Engineer: Which surface does this minibinder cover? The target is a DUF86 domain-containing protein from Hymenobacter.

Target sequence: MKEGRIDSRQRLLHMLEAIAEVQGFVAGVSRAEFDLDHRTLFACVRGVEILGEAARHVADEIKAQYPEINWRGIVDLRNFVVHQYFAIDNEALWLVIHDHLPVLKPQLERVLQALSV

Starting binder: GIVTRELEVSLSLLRDIKRVVKRNFTPEQVEIRETEETLVVRVESPKTSAVLALLLMALLAKSAREKGETPDTSALPGADEPSLFRIRARDRQ

Structure prediction before any mutation:
């Protein structure tokens, strides 16, 4: 029980770090600039992969306590934003970064806080 | 069992949702029925349902942020089950 909470606390920290990194990569970047900057696109895809991999390893008992968080969607997100042959869906990635991650971040912070006590 | 998920959105957001769903999902992944003021999306795959719910939540959040509001995502929890998303326009202006 406590061991599962400690491992999941570490995974939540990794998730929050990945979100912060992705948000930093696009800070001050317009959609037009985003579409043309392959370095930023690759970095954001990698950040989304790290986020999903960390989410995969959060304990199921914790996930069940927070059904408002779309755990499976987060885990599968990389496969959604990258098409066959590593073709990035820029629109989907942009939507996730700007409209999903800001909602997800405070949700994860609440989970992390609950695990710290 | 398929879970019914009801959403009410502005007409402009409904149009955006229709466009995003049609662009990102194939007819094998989702079954779509629509009128000018409604969209019904039937999803059998748990993975597809979860991704669709993630996109819907992002679009609701974007719309709410543009209006200076908190998004209402209360219909979306647990979307990793087969789902019937029923989305209708509520906005008169």
């Amino acid at each position: 029980m406590k061991e599962g909470r400690i491992d999941s606390r570490q995974r939540l920290l990794h998730m929050l770090e990945a979100i912060a990194e992705v948000q930093g990569f696009v800070a001050g970047v317009s959609r037009a600039e985003f579409d043309l900057d392959h370095r930023t696109l690759f970095a954001c895809v990698r950040g989304v992969e790290i986020l999903g991999e960390a989410a995969r390893h959060v304990a199921d008992e914790i996930k069940a306590q927070y059904p408002e968080i779309n755990w499976r969607g987060i885990v599968d997100l990389r496969n959604f934003v990258v098409h066959q042959y590593f073709a990035i869906d820029n629109e989907a990635l942009w939507l996730v970064i700007h409209d999903h991650l800001p909602v997800l971040k405070p949700q994860l912070e609440r989970v992390l806080q609950a695990l710290s006590v | 069992g398929i879970v019914t998920r009801e959403l009410e959105v502005s007409l402009s957001l409904l149009r955006d949702i229709k466009r995003v769903v049609k662009r990102n999902f194939t007819p094998e992944q989702v079954e779509i029925r629509e009128t000018e003021e409604t969209l019904v999306v039937r999803v059998e795959s748990p993975k597809t349902s979860a991704v669709l719910a993630l996109l819907l939540m992002a679009l609701l959040a974007k719309s709410a942020r543009e209006k200076g509001e908190t998004p209402d995502t209360s219909a979306l929890p647990g979307a990793d089950e087969p789902s019937l998303f029923r989305i209708r326009a509520r906005d008169r202006q």

Analyst: A mostly helical face, where the target's nonpolar L77, F80 and L95 lie among its charged R72, D76, E91 and D99. The binder's second helix makes most of the contacts, helped by its first helix and loops. All structures and binding effects here are computed estimates that still need experimental confirmation.

Engineer: Binder T48, in the second helix, has no steady target contact. Does T48V make this a better binder?

Analyst: Yes, it is predicted to, and it becomes the running best. V48 packs against target F80. Replacing a hydroxyl with a methyl probably gives that ring a nonpolar partner with little added bulk.

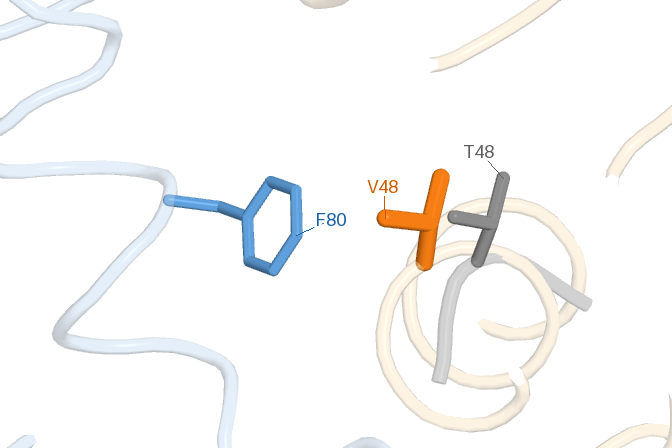
T48V beside target F80, with the old side chain gray, the new one orange and the target blue. Each close-up shows one of several predicted models, with close polar atoms joined by dashes; some don't hold up in repeat predictions, and the text doesn't count them.

Engineer: Next door, binder K47 rests against target D76. Would K47R be preferred over the running best?

Analyst: No; neither is predicted to bind better, so lysine stays. Arginine keeps D76 and reaches target R72, while binder K62 picks up target L95. Repulsion between the two arginines may cancel the added packing.

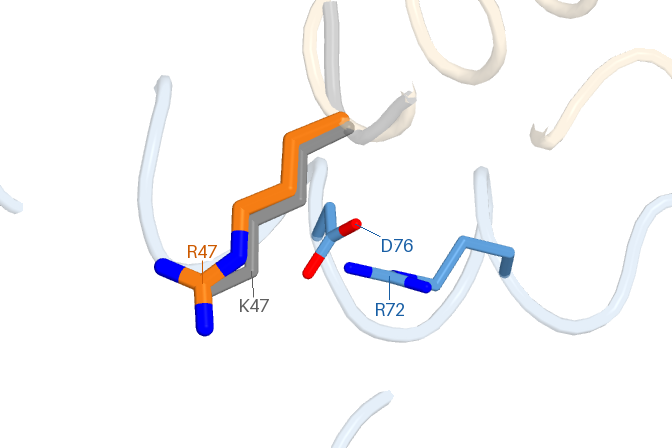
K47R with target R72 and D76.

Engineer: Would K47I, replacing that same lysine beside D76, strengthen the grip?

Analyst: No, the modelled grip weakens. Isoleucine touches target D76 and F80, and binder P77 gains target E68, but the positive charge is gone. It probably matters beside the acidic D76.

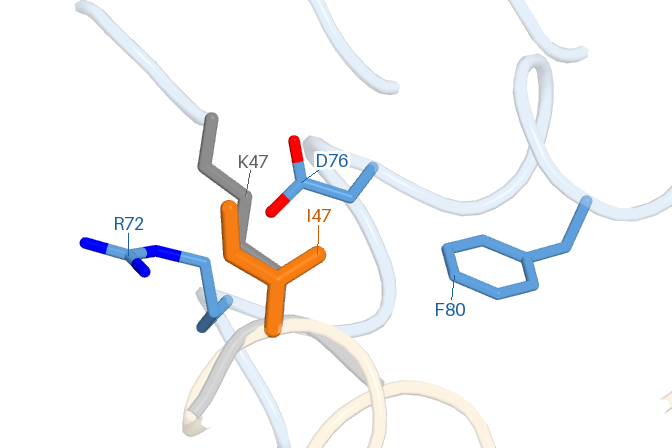
K47I with target R72, D76 and F80.

Engineer: Further along the helix, binder K62 contacts target D99. Does K62Y improve the binder?

Analyst: No, the prediction is far worse. Tyrosine lies against target L95 and D99, while binder A58 loses target H100. Trading a complementary charge for a bulky ring may unsettle this stretch of helix.

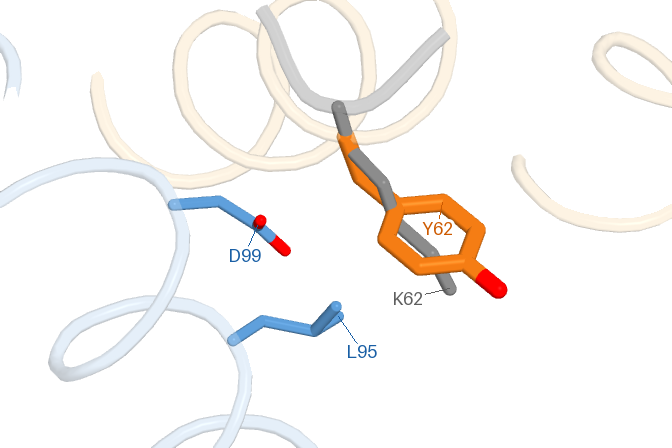
K62Y with target L95 and D99.

Engineer: A turn earlier, binder A58 sits against target L95, D99 and H100. Would the A58K variant be preferred?

Analyst: No, the running best is expected to bind far better. The variant has no reliable placement on the target. A long, charged side chain probably cannot fit where a methyl does, even with D99 nearby.

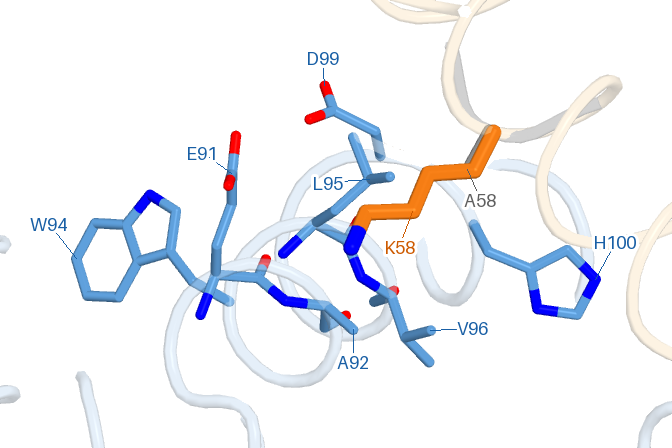
A58K laid onto the earlier design's pose, near target L95, D99 and H100.

Engineer: Binder Q29, in a loop, only grazes target F80. Would Q29A tighten the hold?

Analyst: No, predicted binding stays roughly where it is, and Q29 remains. Alanine has no steady target contact, which suggests the glutamine's light touch contributes little in this design.

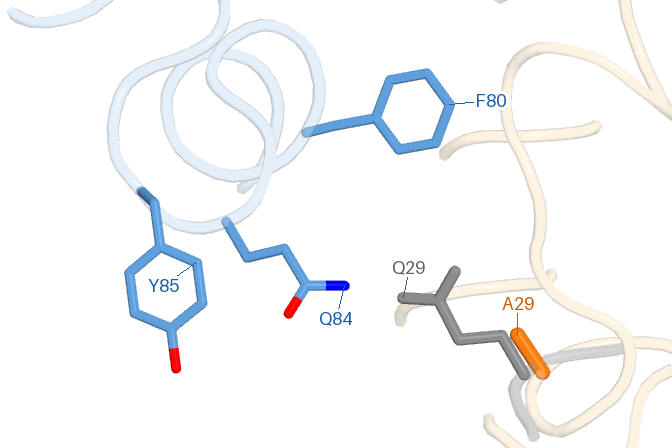
Q29A with target F80, Q84 and Y85.

Engineer: In the first helix, binder V20 just brushes target E91. Does V20I make a better binder?

Analyst: Yes, by the predictions, and it joins T48V in the running best. I20 now packs against E91. The extra carbon probably closes a small gap beside the glutamate's hydrocarbon stem.

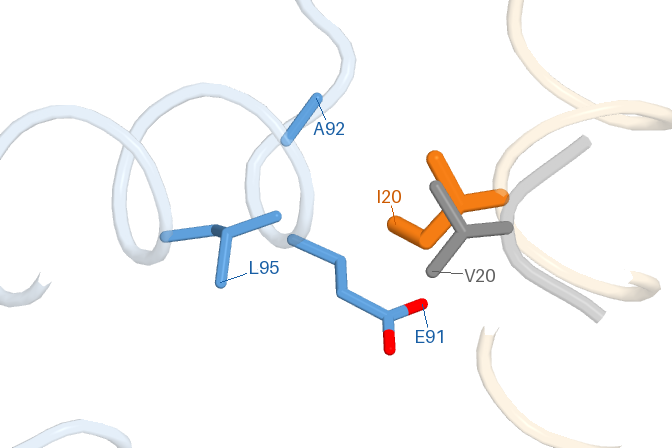
V20I with target E91, A92 and L95.

Engineer: Binder L55, in the second helix, now lightly touches target L95 and V96. Would L55I be preferred for engaging the target?

Analyst: No, computed binding is about equal, so leucine stays. I55 skims target A92, binder L54 gains target N70 and V96, and binder M57 gains N70. Those added contacts don't explain the tie; the two similar side chains may simply serve equally well.

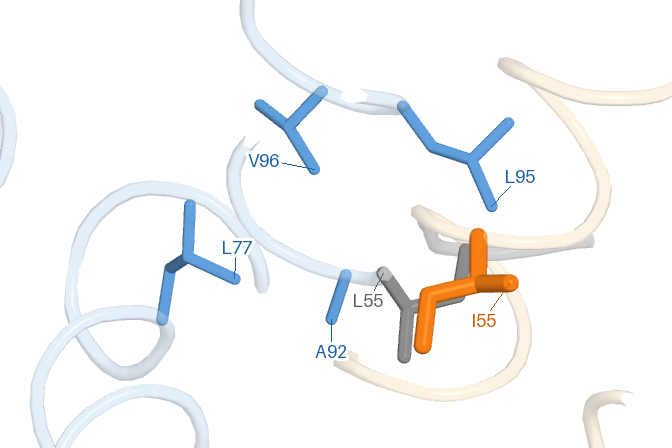
L55I with target L77, A92, L95 and V96.

Engineer: The binder's loop residue D80 leans on target R72. Would D80Y strengthen the grip?

Analyst: No, it is predicted to weaken it. Tyrosine contacts target N70 instead, and binder V51 loses target L77. An acidic group probably suits the neighborhood of R72 better than a neutral ring.

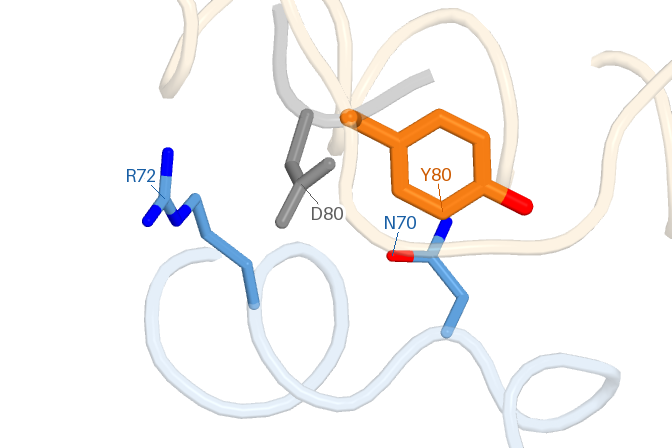
D80Y with target N70 and R72.

Engineer: In the binder's second helix, K47 touches target D76, V48 touches target F80, and A61 grazes target D99 and V103. Does K47E+V48A+A61P make a better binder?

Analyst: No, a far worse one in the predictions, with no dependable bound arrangement. Glutamate could repel D76, and proline could disrupt the helix, but the mutations arrive together, so none can be singled out.

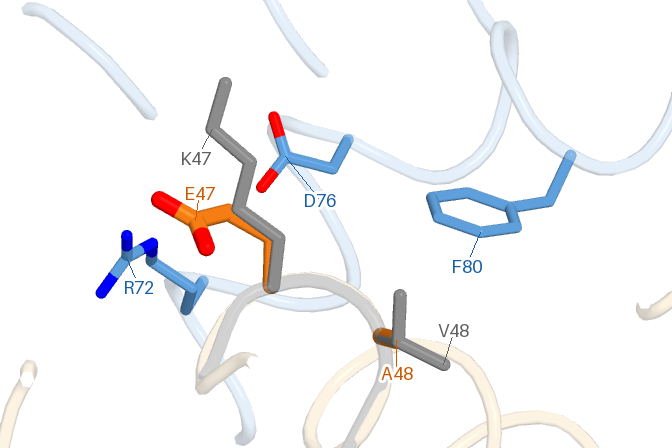
K47E and V48A laid onto the earlier design's pose, with target R72, D76 and F80.

Engineer: Binder N24, in the first helix, now touches target D89 and hydrogen-bonds to it. Would N24T be preferred over the running best?

Analyst: Yes, it is predicted to bind better and is carried forward with T48V and V20I. Threonine keeps the hydrogen bond and also packs against target F80, so its hydroxyl and methyl plausibly suit this border between polar and aromatic surface. Binder R23 also gains contact with D89 and gives up its salt bridge to target E91.

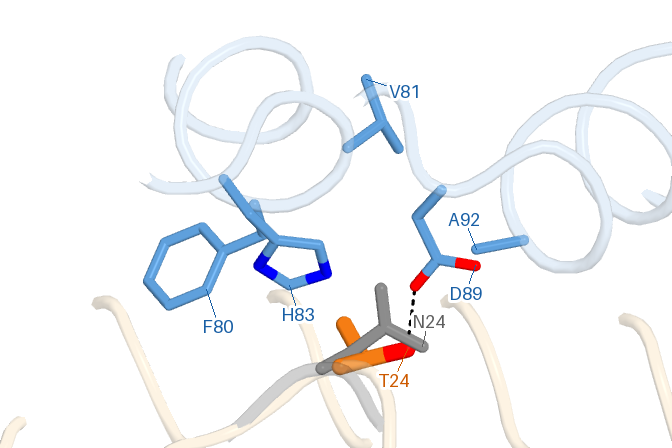
N24T with target F80, H83 and D89.

Engineer: Binder R19, in the first helix, forms a salt bridge with target E91. In the second, A50 touches target R72 and makes a backbone hydrogen bond to target N70, while L55 brushes target A92, L95 and V96. Would R19K+A50E+L55Q strengthen the hold?

Analyst: No, the modelled hold is far weaker, and no trustworthy pose emerges. Glutamate may crowd the close backbone approach, or glutamine may sit poorly against a nonpolar patch. Neither effect can be separated from that of R19K.

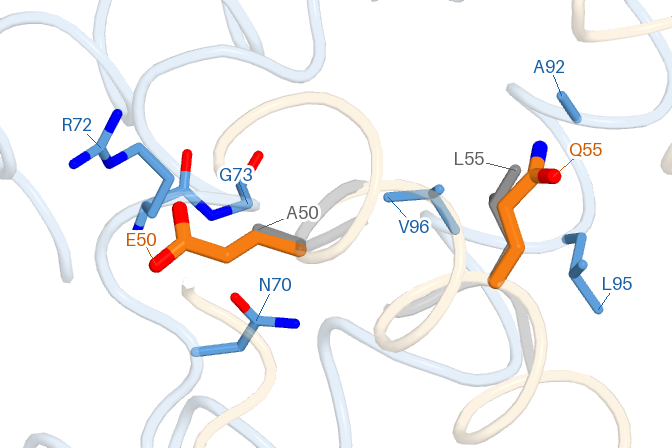
A50E and L55Q laid onto the earlier design's pose, near target N70, R72, A92, L95 and V96.

Engineer: Binder T35, in the second strand, has no steady target contact, V48 meets target F80, and the loop's P77 scarcely reaches target P67. Does T35S+V48A+P77Q improve the binder?

Analyst: Yes, predicted binding improves, and all three enter the running best. Q77 packs against target P67 and E68, A48 still meets F80, and S35 has no steady contact. Binder Q29 gains F80, while binder L54 loses target L77. Glutamine's reach or a closer fit around F80 could help, but no single mutation can take the credit.

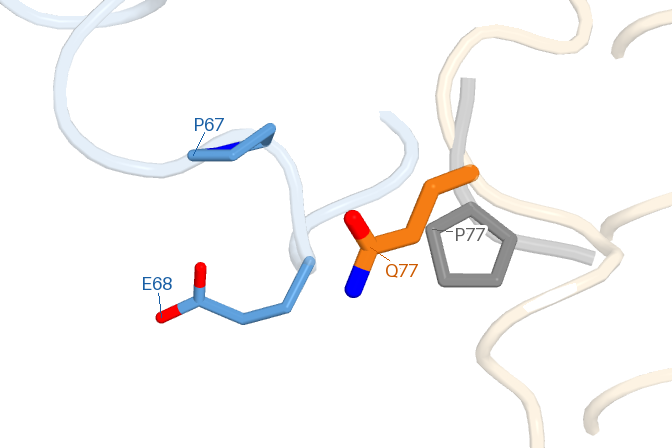
P77Q with target P67 and E68.

Engineer: With binder A48 now against target F80, would the A48L variant be preferred?

Analyst: No, the running best is predicted to bind far better. Leucine still touches F80, and binder L54 regains target L77, but binder Q29 loses F80. Target D89 also loses its packing with binder R23 and its hydrogen bond with binder T24. The larger side chain may wedge the first helix away.

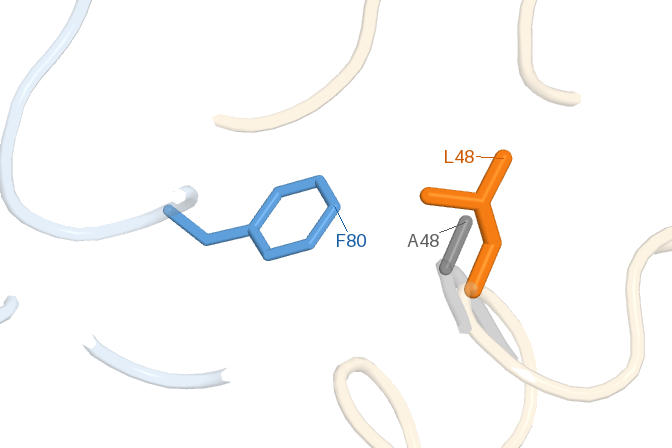
A48L with target F80.

Engineer: Binder I20 rests on target E91. Would I20L strengthen the grip?

Analyst: No, expected binding hardly moves, so isoleucine stays. Leucine packs against target A92 instead, apparently exchanging one contact for another of similar worth.

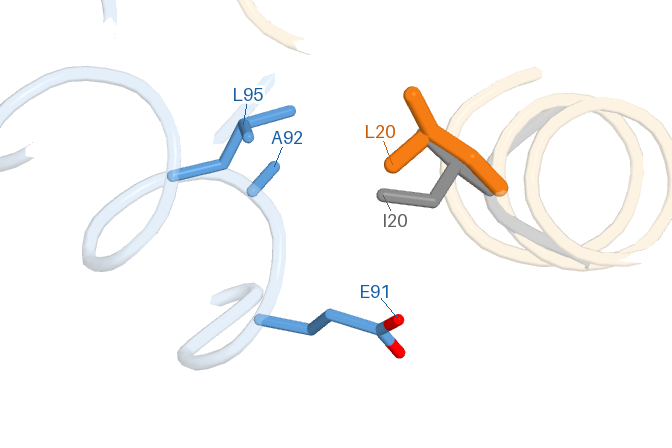
I20L with target E91, A92 and L95.

Engineer: Does A48F, replacing the binder's alanine against target F80, make a better binder?

Analyst: No, a worse one is predicted. The new ring contacts F80, but binder R23, Q29 and V51 lose their packing with target D89, F80 and L77, respectively. Crowding again seems likely, though size alone doesn't explain why leucine fares worse than phenylalanine.

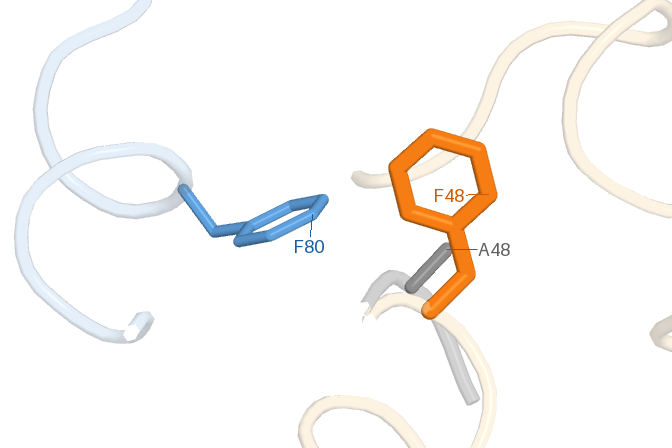
A48F with target F80.

Engineer: Which design comes out best overall?

Analyst: The one carrying V20I+N24T+T35S+T48A+P77Q relative to the start. It is predicted to bind far better than the starting design, with a confidently modelled interface.

Final binder: GIVTRELEVSLSLLRDIKRIVKRTFTPEQVEIRESEETLVVRVESPKASAVLALLLMALLAKSAREKGETPDTSALQGADEPSLFRIRARDRQ

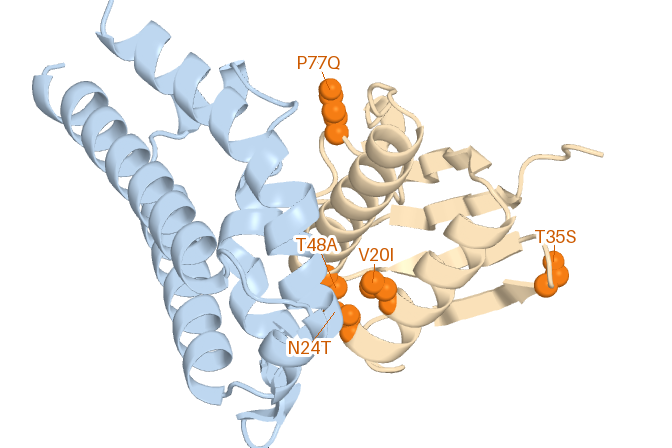
The whole final complex, with the target pale blue, the binder pale orange and the side chains that differ from the start as orange spheres.

Engineer: What does this target want from a binder?

Analyst: The predictions favor a closely seated second helix. Binder V51, L54 and L59 provide nonpolar packing against target L77, I74 and L95, respectively. Alanine suits binder position 58, against target L95, D99 and H100, and probably position 50, whose backbone bonds to target N70. Position 48 does well with a small nonpolar side chain, alanine or valine, with binder T24, F25 and Q29 also gathering around target F80.

Around that core, they favor complementary charges: binder K47 near target D76, K62 and R65 near target D99, R19 near target E91, R23 near target D89, and D80 near target R72. Binder position 20 takes isoleucine or leucine, and threonine at 24 serves both D89 and F80. Glutamine at 77 reaches the target's P67 and E68, though its support comes only from a combined variant.

The predictions argue against leucine or phenylalanine at binder position 48, lysine at 58, and trading the charges at 47, 62 or 80 for nonpolar or aromatic groups. A new contact is a poor bargain when it displaces its neighbors or removes a well-matched charge.